The target was the anti-restriction nuclease.

Target sequence: MIIDSQSVVQYTIKIDILEELYKFLPNLYYSIVNELVEELHLENNDFLIGTYKDLSKAGYFYVIPAPGKSIDDVLKTIMIYVHDYEIEDYFE

Starting nanobody (VHH), numbered sequentially along the chain: QVQLQESGGGLVQAGGSLRLSCAASGNTSSVRSMGWYRQAPGKEREFVAAIDRKGLAAYADSVKGRFTISRDNAKNTVYLQMNSLKPEDTAVYYCASRRKEYWGQGTQVTVSS

Modelled complex:
Amino acid sequence: MIIDSQSVVQYTIKIDILEELYKFLPNLYYSIVNELVEELHLENNDFLIGTYKDLSKAGYFYVIPAPGKSIDDVLKTIMIYVHDYEIEDYFE
Amino acid sequence: QVQLQESGGGLVQAGGSLRLSCAASGNTSSVRSMGWYRQAPGKEREFVAAIDRKGLAAYADSVKGRFTISRDNAKNTVYLQMNSLKPEDTAVYYCASRRKEYWGQGTQVTVSS
């Protein structure tokens, strides 16, 4: 009996502080998001993350955990990286 | 400008526990998220755990459920509680800033069977 190939599960997440950053400082938003995605991929091999081209989707990311990896664990990792940018300091 | 000093390594039997500490000194206001990494003989250095200033933690799959990272911001110290240790946990453990700009010198952990 052949067991089905593993399914890819894709999530869409919204990171509110990044959506807020886009509204006020869009050039900084793109710089941070590019670095964030690059750093996450360089240092982690158990999920994929990316952005959407649609400008109405600023602050949204697609996330694809590796099979068996919890989305909750992946979100914790992503938020650690996001928090290090201390984005709220740019708003005062 | 930031110095990181690990302590708490040693020899322990399989199934045992150790608690590692990483004390930061110098310009500690620039210290943000911190992590633990390890390198076993003949292997590449690998991620173990990380924690941000607010206490949010993430772990490698190989240690989840057995290791706990924590921090005391008043003492500028990060801890790694290692329970249910296995021989494959044997490595030099390093603490580092997330962007890897500051590293400690490492502490040896050896788990005998």

All structures and outcomes below came from computational predictions of the binding interface, and none was measured.

## Design 1: A58H

A58, in the binder's CDR2, only grazed target T77 and I80. Histidine here was predicted to weaken binding, so the starting nanobody remained the baseline. The variant could not be placed reliably on the target, possibly because the ring was too bulky or polar for this spot.

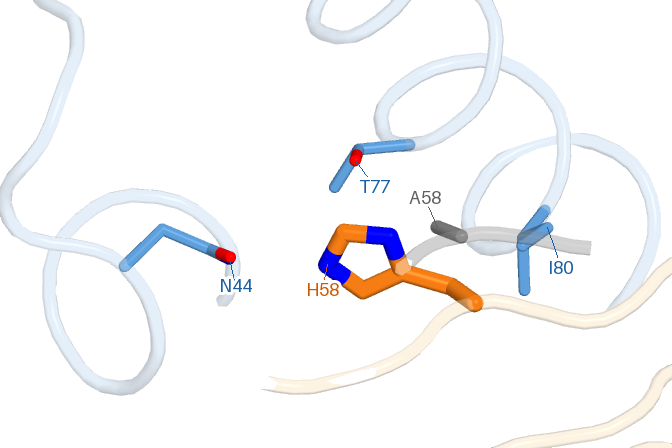
A58H near target N44, T77 and I80, with the old side chain in gray, the new one in orange and target residues in blue. These views use one predicted model apiece and draw its polar contacts as dashes; the text counts only contacts that most of the models share.

## Design 2: A58V

The same alanine, with its slight reach toward target T77 and I80, became valine. This was predicted to strengthen binding greatly, and it became the baseline. V58 rested against target I80, suggesting that a compact, branched hydrophobic group filled space that alanine had left open.

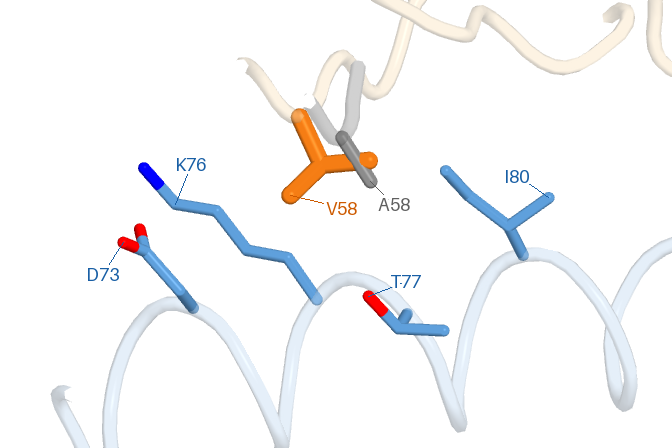
A58V with target D73, K76, T77 and I80.

## Design 3: D52L+R98N

In CDR2, D52 lay against target I80 and hydrogen-bonded to H83, while R98 in CDR3 formed salt bridges with target E39 and D84. Together, the mutations were predicted to weaken binding sharply, and the pair was dropped. No dependable pose emerged. Leucine cannot make aspartate's hydrogen bond, although this design alone could not assign blame.

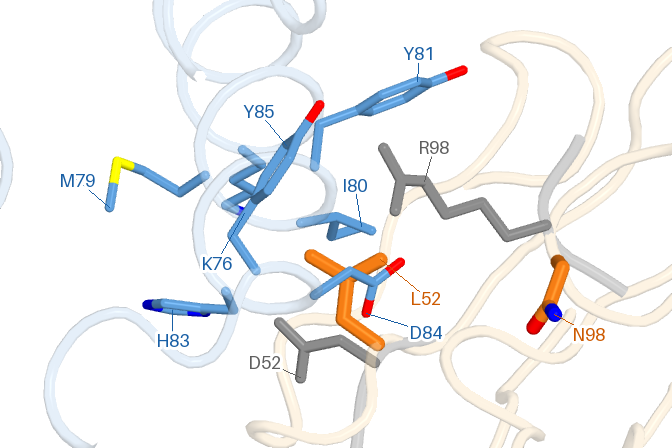
D52L+R98N laid onto the baseline pose, near target I80, Y81, H83 and D84.

## Design 4: R99Y

R99 in CDR3 made salt bridges to target E35 and E39. Tyrosine was predicted to weaken binding severely and was not kept. The binding mode became uncertain, plausibly because a neutral ring could not replace a positive charge facing these acids.

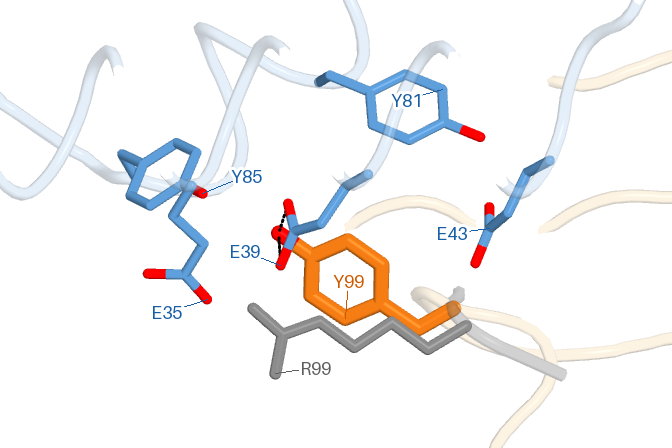
R99Y with target E35, E39, E43, Y81 and Y85.

## Design 5: A57T

A57 in CDR2 made marginal contact with target K76. The change to threonine was predicted to weaken binding, and alanine stayed. T57 brushed the same lysine just as lightly, so the contacts did not explain the loss.

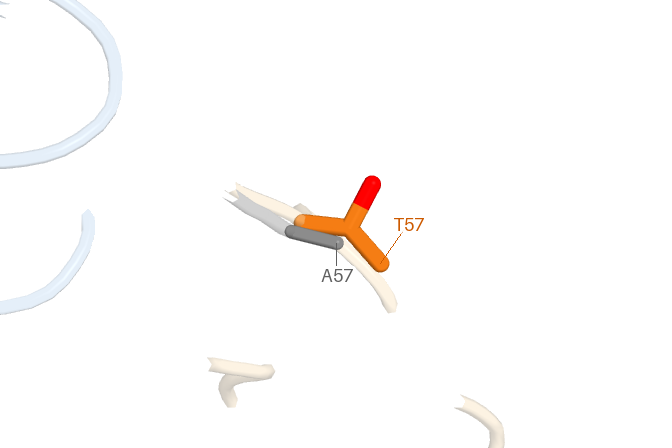
A57T, with no target residue close enough to draw.

## Design 6: D52S+L56V

Both sites were in CDR2: D52 contacted target I80 and H83, and L56 nestled against target K76, M79 and I80. The double mutation was predicted to weaken binding substantially, leaving the baseline unchanged. Its placement was unresolved. Shortening both side chains may have cost a hydrogen bond, hydrophobic contact or both.

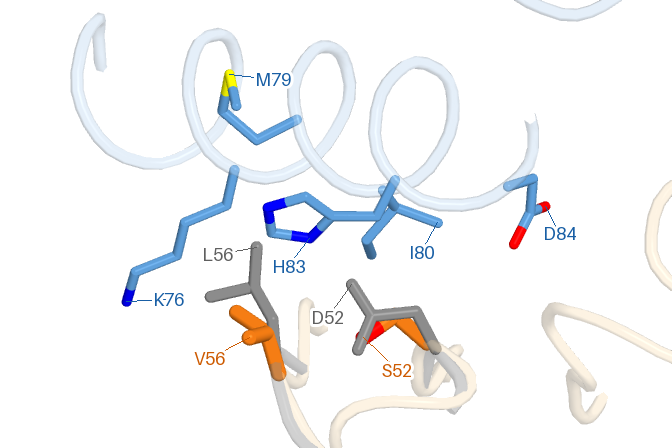
D52S+L56V laid onto the baseline pose, near target K76, M79, I80 and H83.

## Design 7: S33G+R99Y

S33 in CDR1 hydrogen-bonded to target D84 through backbone and side chain, and binder R99 paired with target E35 and E39. Predicted to weaken binding greatly, this combination was discarded. It gave no reliable pose. Glycine lacks serine's hydroxyl, but R99Y had caused a large loss alone, so the effect of S33G remained unknown.

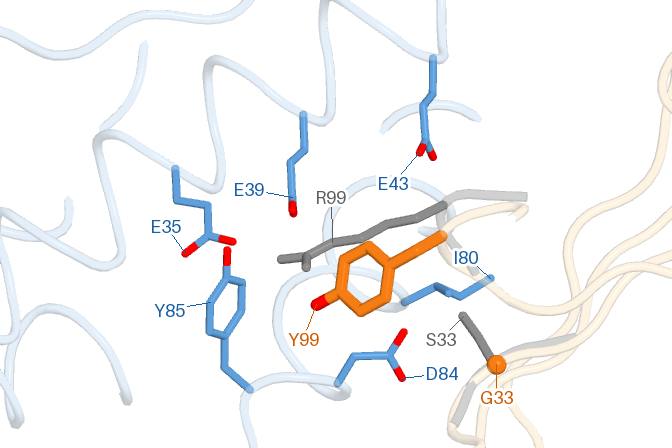
S33G+R99Y laid onto the baseline pose, near target E35, E39 and D84.

## Design 8: R53E

R53 in CDR2 formed a salt bridge with target E86. Reversing its charge was predicted to weaken binding sharply, so arginine was retained. E53 found no lasting partner, and binder R32 lost its hydrogen bond and packing with target D84. Repulsion from target E86 may have unsettled the neighboring loop as well.

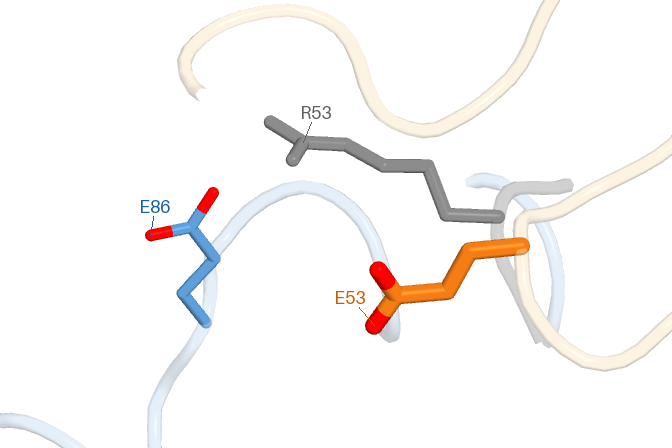
R53E beside target E86.

## Design 9: K54R+Y59F

Within CDR2, K54 leaned on target H83 and made a salt bridge to E88, whereas binder Y59 had no persistent contact. The pair was predicted to weaken binding and was set aside. R54 kept lysine's contacts and added a hydrogen bond to target H83, binder R99 gained one to target Y85, and F59 remained unengaged. These gains did not account for the outcome, and neither mutation was isolated.

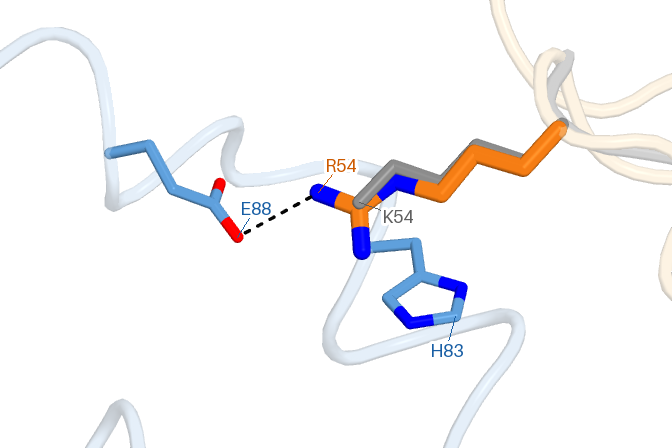
K54R with target H83 and E88.

## Design 10: R98N

Binder R98 bridged to target E39 and D84 and also lay against the latter. Asparagine was predicted to strengthen binding and joined A58V in the baseline.

N98 only skimmed target D84, but binder R99 changed partners. It gave up target E35, gained a salt bridge to D84, and settled against Y81 and D84. The adjacent arginines may have been competing for one acidic patch. This result also pointed to D52L as the likely liability in design 3.

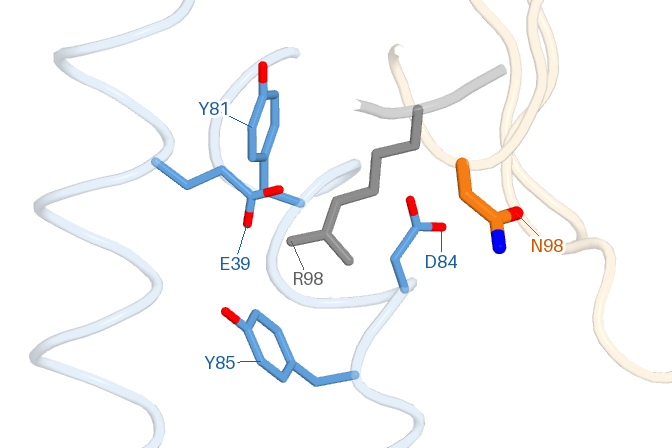
R98N with target E39, Y81, D84 and Y85.

## Design 11: K54S+K100R

Binder K54 contacted target H83 and E88, and K100 in CDR3 rested against target E43. These mutations were predicted to strengthen binding, and both were carried forward. S54 lost the salt bridge to target E88 and scarcely reached H83, while R100 kept the contact with target E43. The bridge was apparently dispensable, but the contacts did not reveal which mutation helped or why.

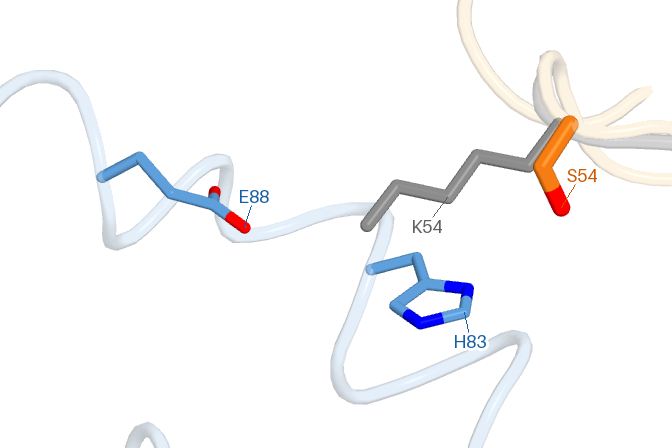
K54S with target H83 and E88.

## Design 12: V58F+R99Y

By now binder V58 sat against target D73, K76 and I80, and binder R99 engaged target E39, Y81 and D84. Aromatic rings at both sites were predicted to weaken binding severely, and neither was adopted. The complex could not be modelled with confidence. Phenylalanine may have overfilled the valine site, though R99Y could have explained the loss by itself.

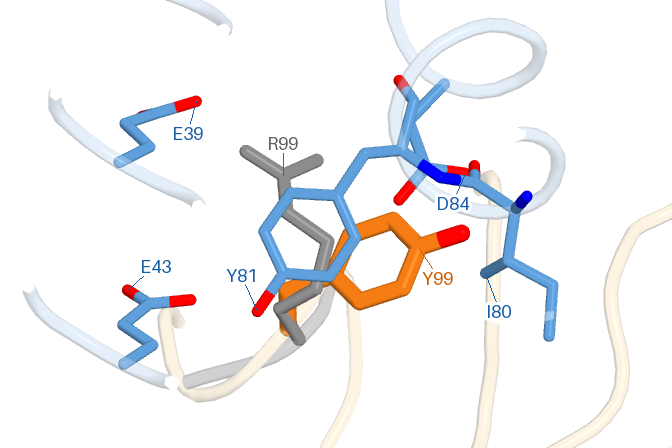
R99Y laid onto the baseline pose, near target E39, Y81 and D84.

## Design 13: R32G

R32 in CDR1 hydrogen-bonded to the backbone of target D84 and lay along D84 and E86. Removing its side chain was predicted to weaken binding greatly, and the baseline stood. G32 hardly met target D84. Binder L56 also lost target M79, and binder R99 traded its salt bridge with target D84 for one with E35. R32 therefore seemed to help seat the whole nanobody.

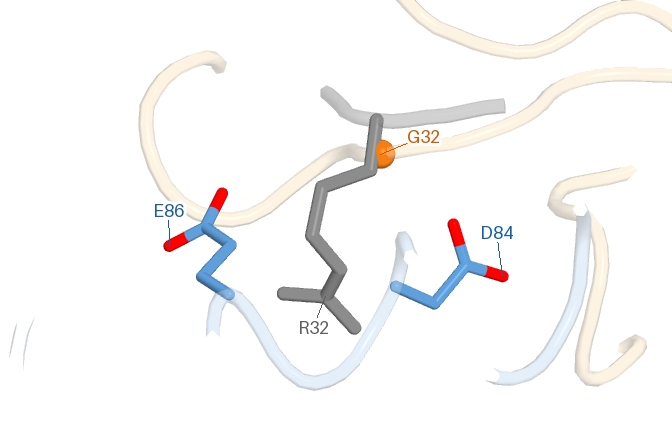
R32G with target D84 and E86.

## Design 14: L56V

Binder L56 spanned target K76, M79 and I80. Valine was predicted to weaken binding substantially and was rejected. V56 still met target K76 and I80 but missed M79, and binder V58 lost target K76. The site appeared to need leucine's reach as well as its hydrophobicity.

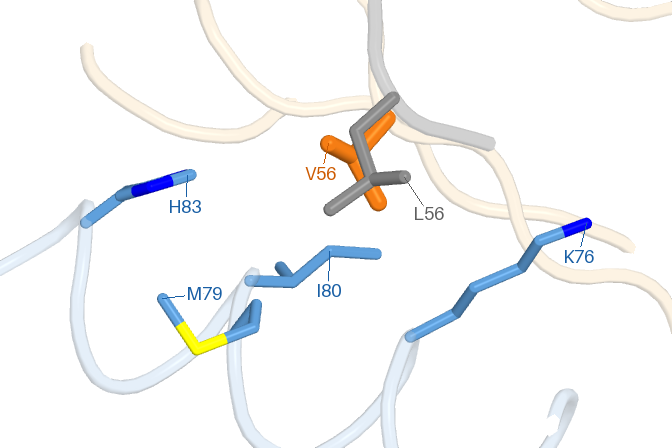
L56V with target K76, M79, I80 and H83.

## Design 15: S33H+L56A

Binder S33 hydrogen-bonded to target D84, and binder L56 covered target K76, M79 and I80. Replacing both was predicted to weaken binding sharply, so both were left as they were. No trustworthy pose was found. Alanine probably fell short as valine had, and histidine may have added crowding, but the effects were not separated.

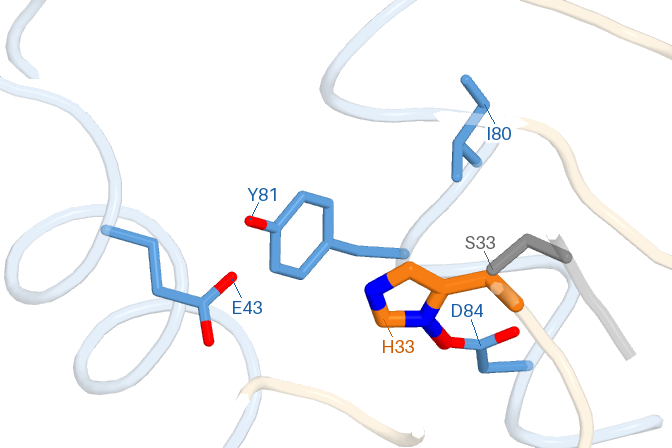
S33H with target E43, I80, Y81 and D84.

## Design 16: S54N

S54 in CDR2 lightly contacted target H83. Asparagine was predicted to weaken binding, and serine stayed. N54 made the same faint contact, leaving the loss without a clear structural cause.

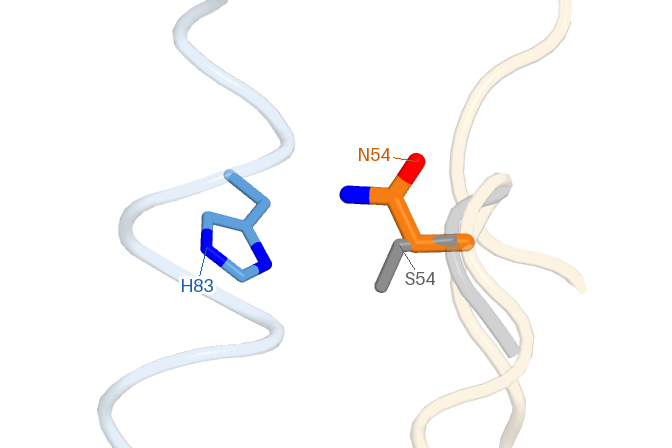
S54N beside target H83.

## Design 17: A57N

Binder A57, just within reach of target K76, became asparagine. Binding was predicted to stay about the same, and the baseline kept alanine. N57 grazed target K76 and I80, probably too lightly to matter. Its tolerance suggested that size alone had not been threonine's problem.

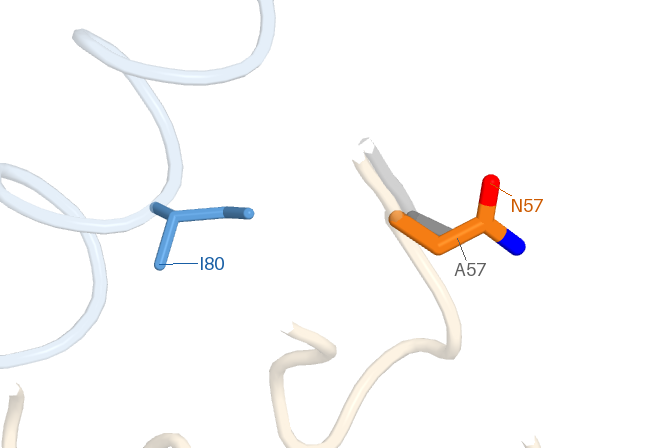
A57N beside target I80.

## Design 18: R99L

Binder R99 formed salt bridges with target E39 and D84 and pressed against Y81 and D84. Leucine was predicted to weaken binding severely and was not taken forward. As with tyrosine, the pose was uncertain, suggesting that hydrophobic bulk could not stand in for arginine's charge and length.

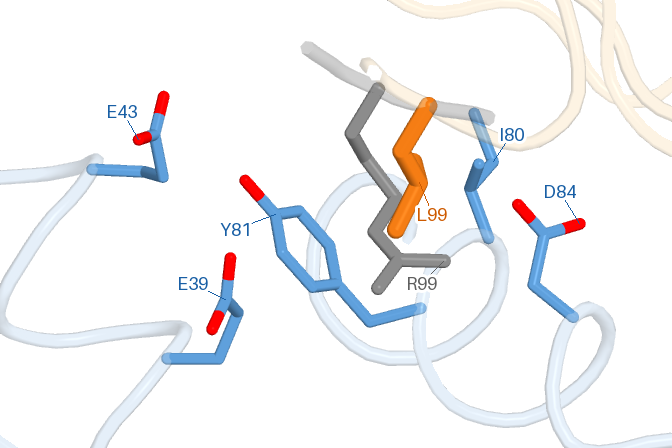
R99L with target E39, E43, Y81 and D84.

## The resulting design

The best design was design 11, carrying K54S+A58V+R98N+K100R. Together these mutations were predicted to strengthen binding greatly over the starting nanobody, and the interface was modelled with confidence.

Final sequence: QVQLQESGGGLVQAGGSLRLSCAASGNTSSVRSMGWYRQAPGKEREFVAAIDRSGLAVYADSVKGRFTISRDNAKNTVYLQMNSLKPEDTAVYYCASNRREYWGQGTQVTVSS

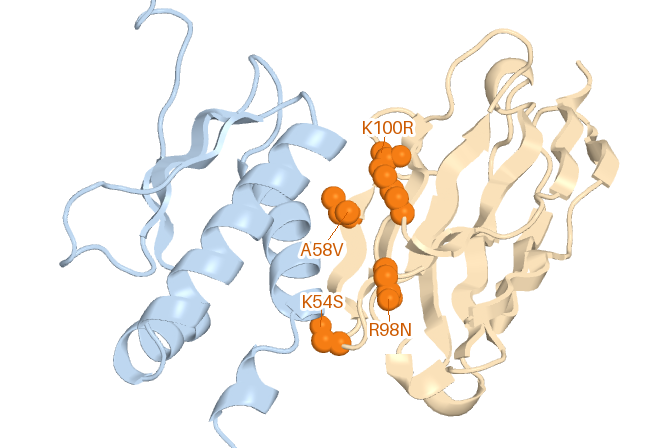
The final complex, with the target in pale blue, the binder in pale orange and side chains that differ from the start as orange spheres.

## What the predictions favored

Against the target's helical surface around K76, M79 and I80, the predictions favored closely fitted aliphatic side chains: a long leucine at binder position 56 and a compact valine at 58. Beside them, binder D52 supplied a hydrogen bond to target H83.

The target's acidic residues called for well-placed positive charges and hydrogen-bond donors. Binder R32 and S33 held target D84, binder R53 paired with target E86, and binder R99 bridged target E39 and D84. Each of these arginines was supported by a single mutation, whereas S33 and D52 were changed only in pairs. More positive charge was not always favored, since neutral asparagine outperformed arginine at binder position 98. Binder S54 and R100 were favored as a pair, with serine also preferred to asparagine at 54.

On the binder, the predictions argued against shortening L56, putting a ring at 58, placing threonine at 57 or an acid at 53, stripping R32 of its side chain, and exchanging R99 for an aromatic or aliphatic residue.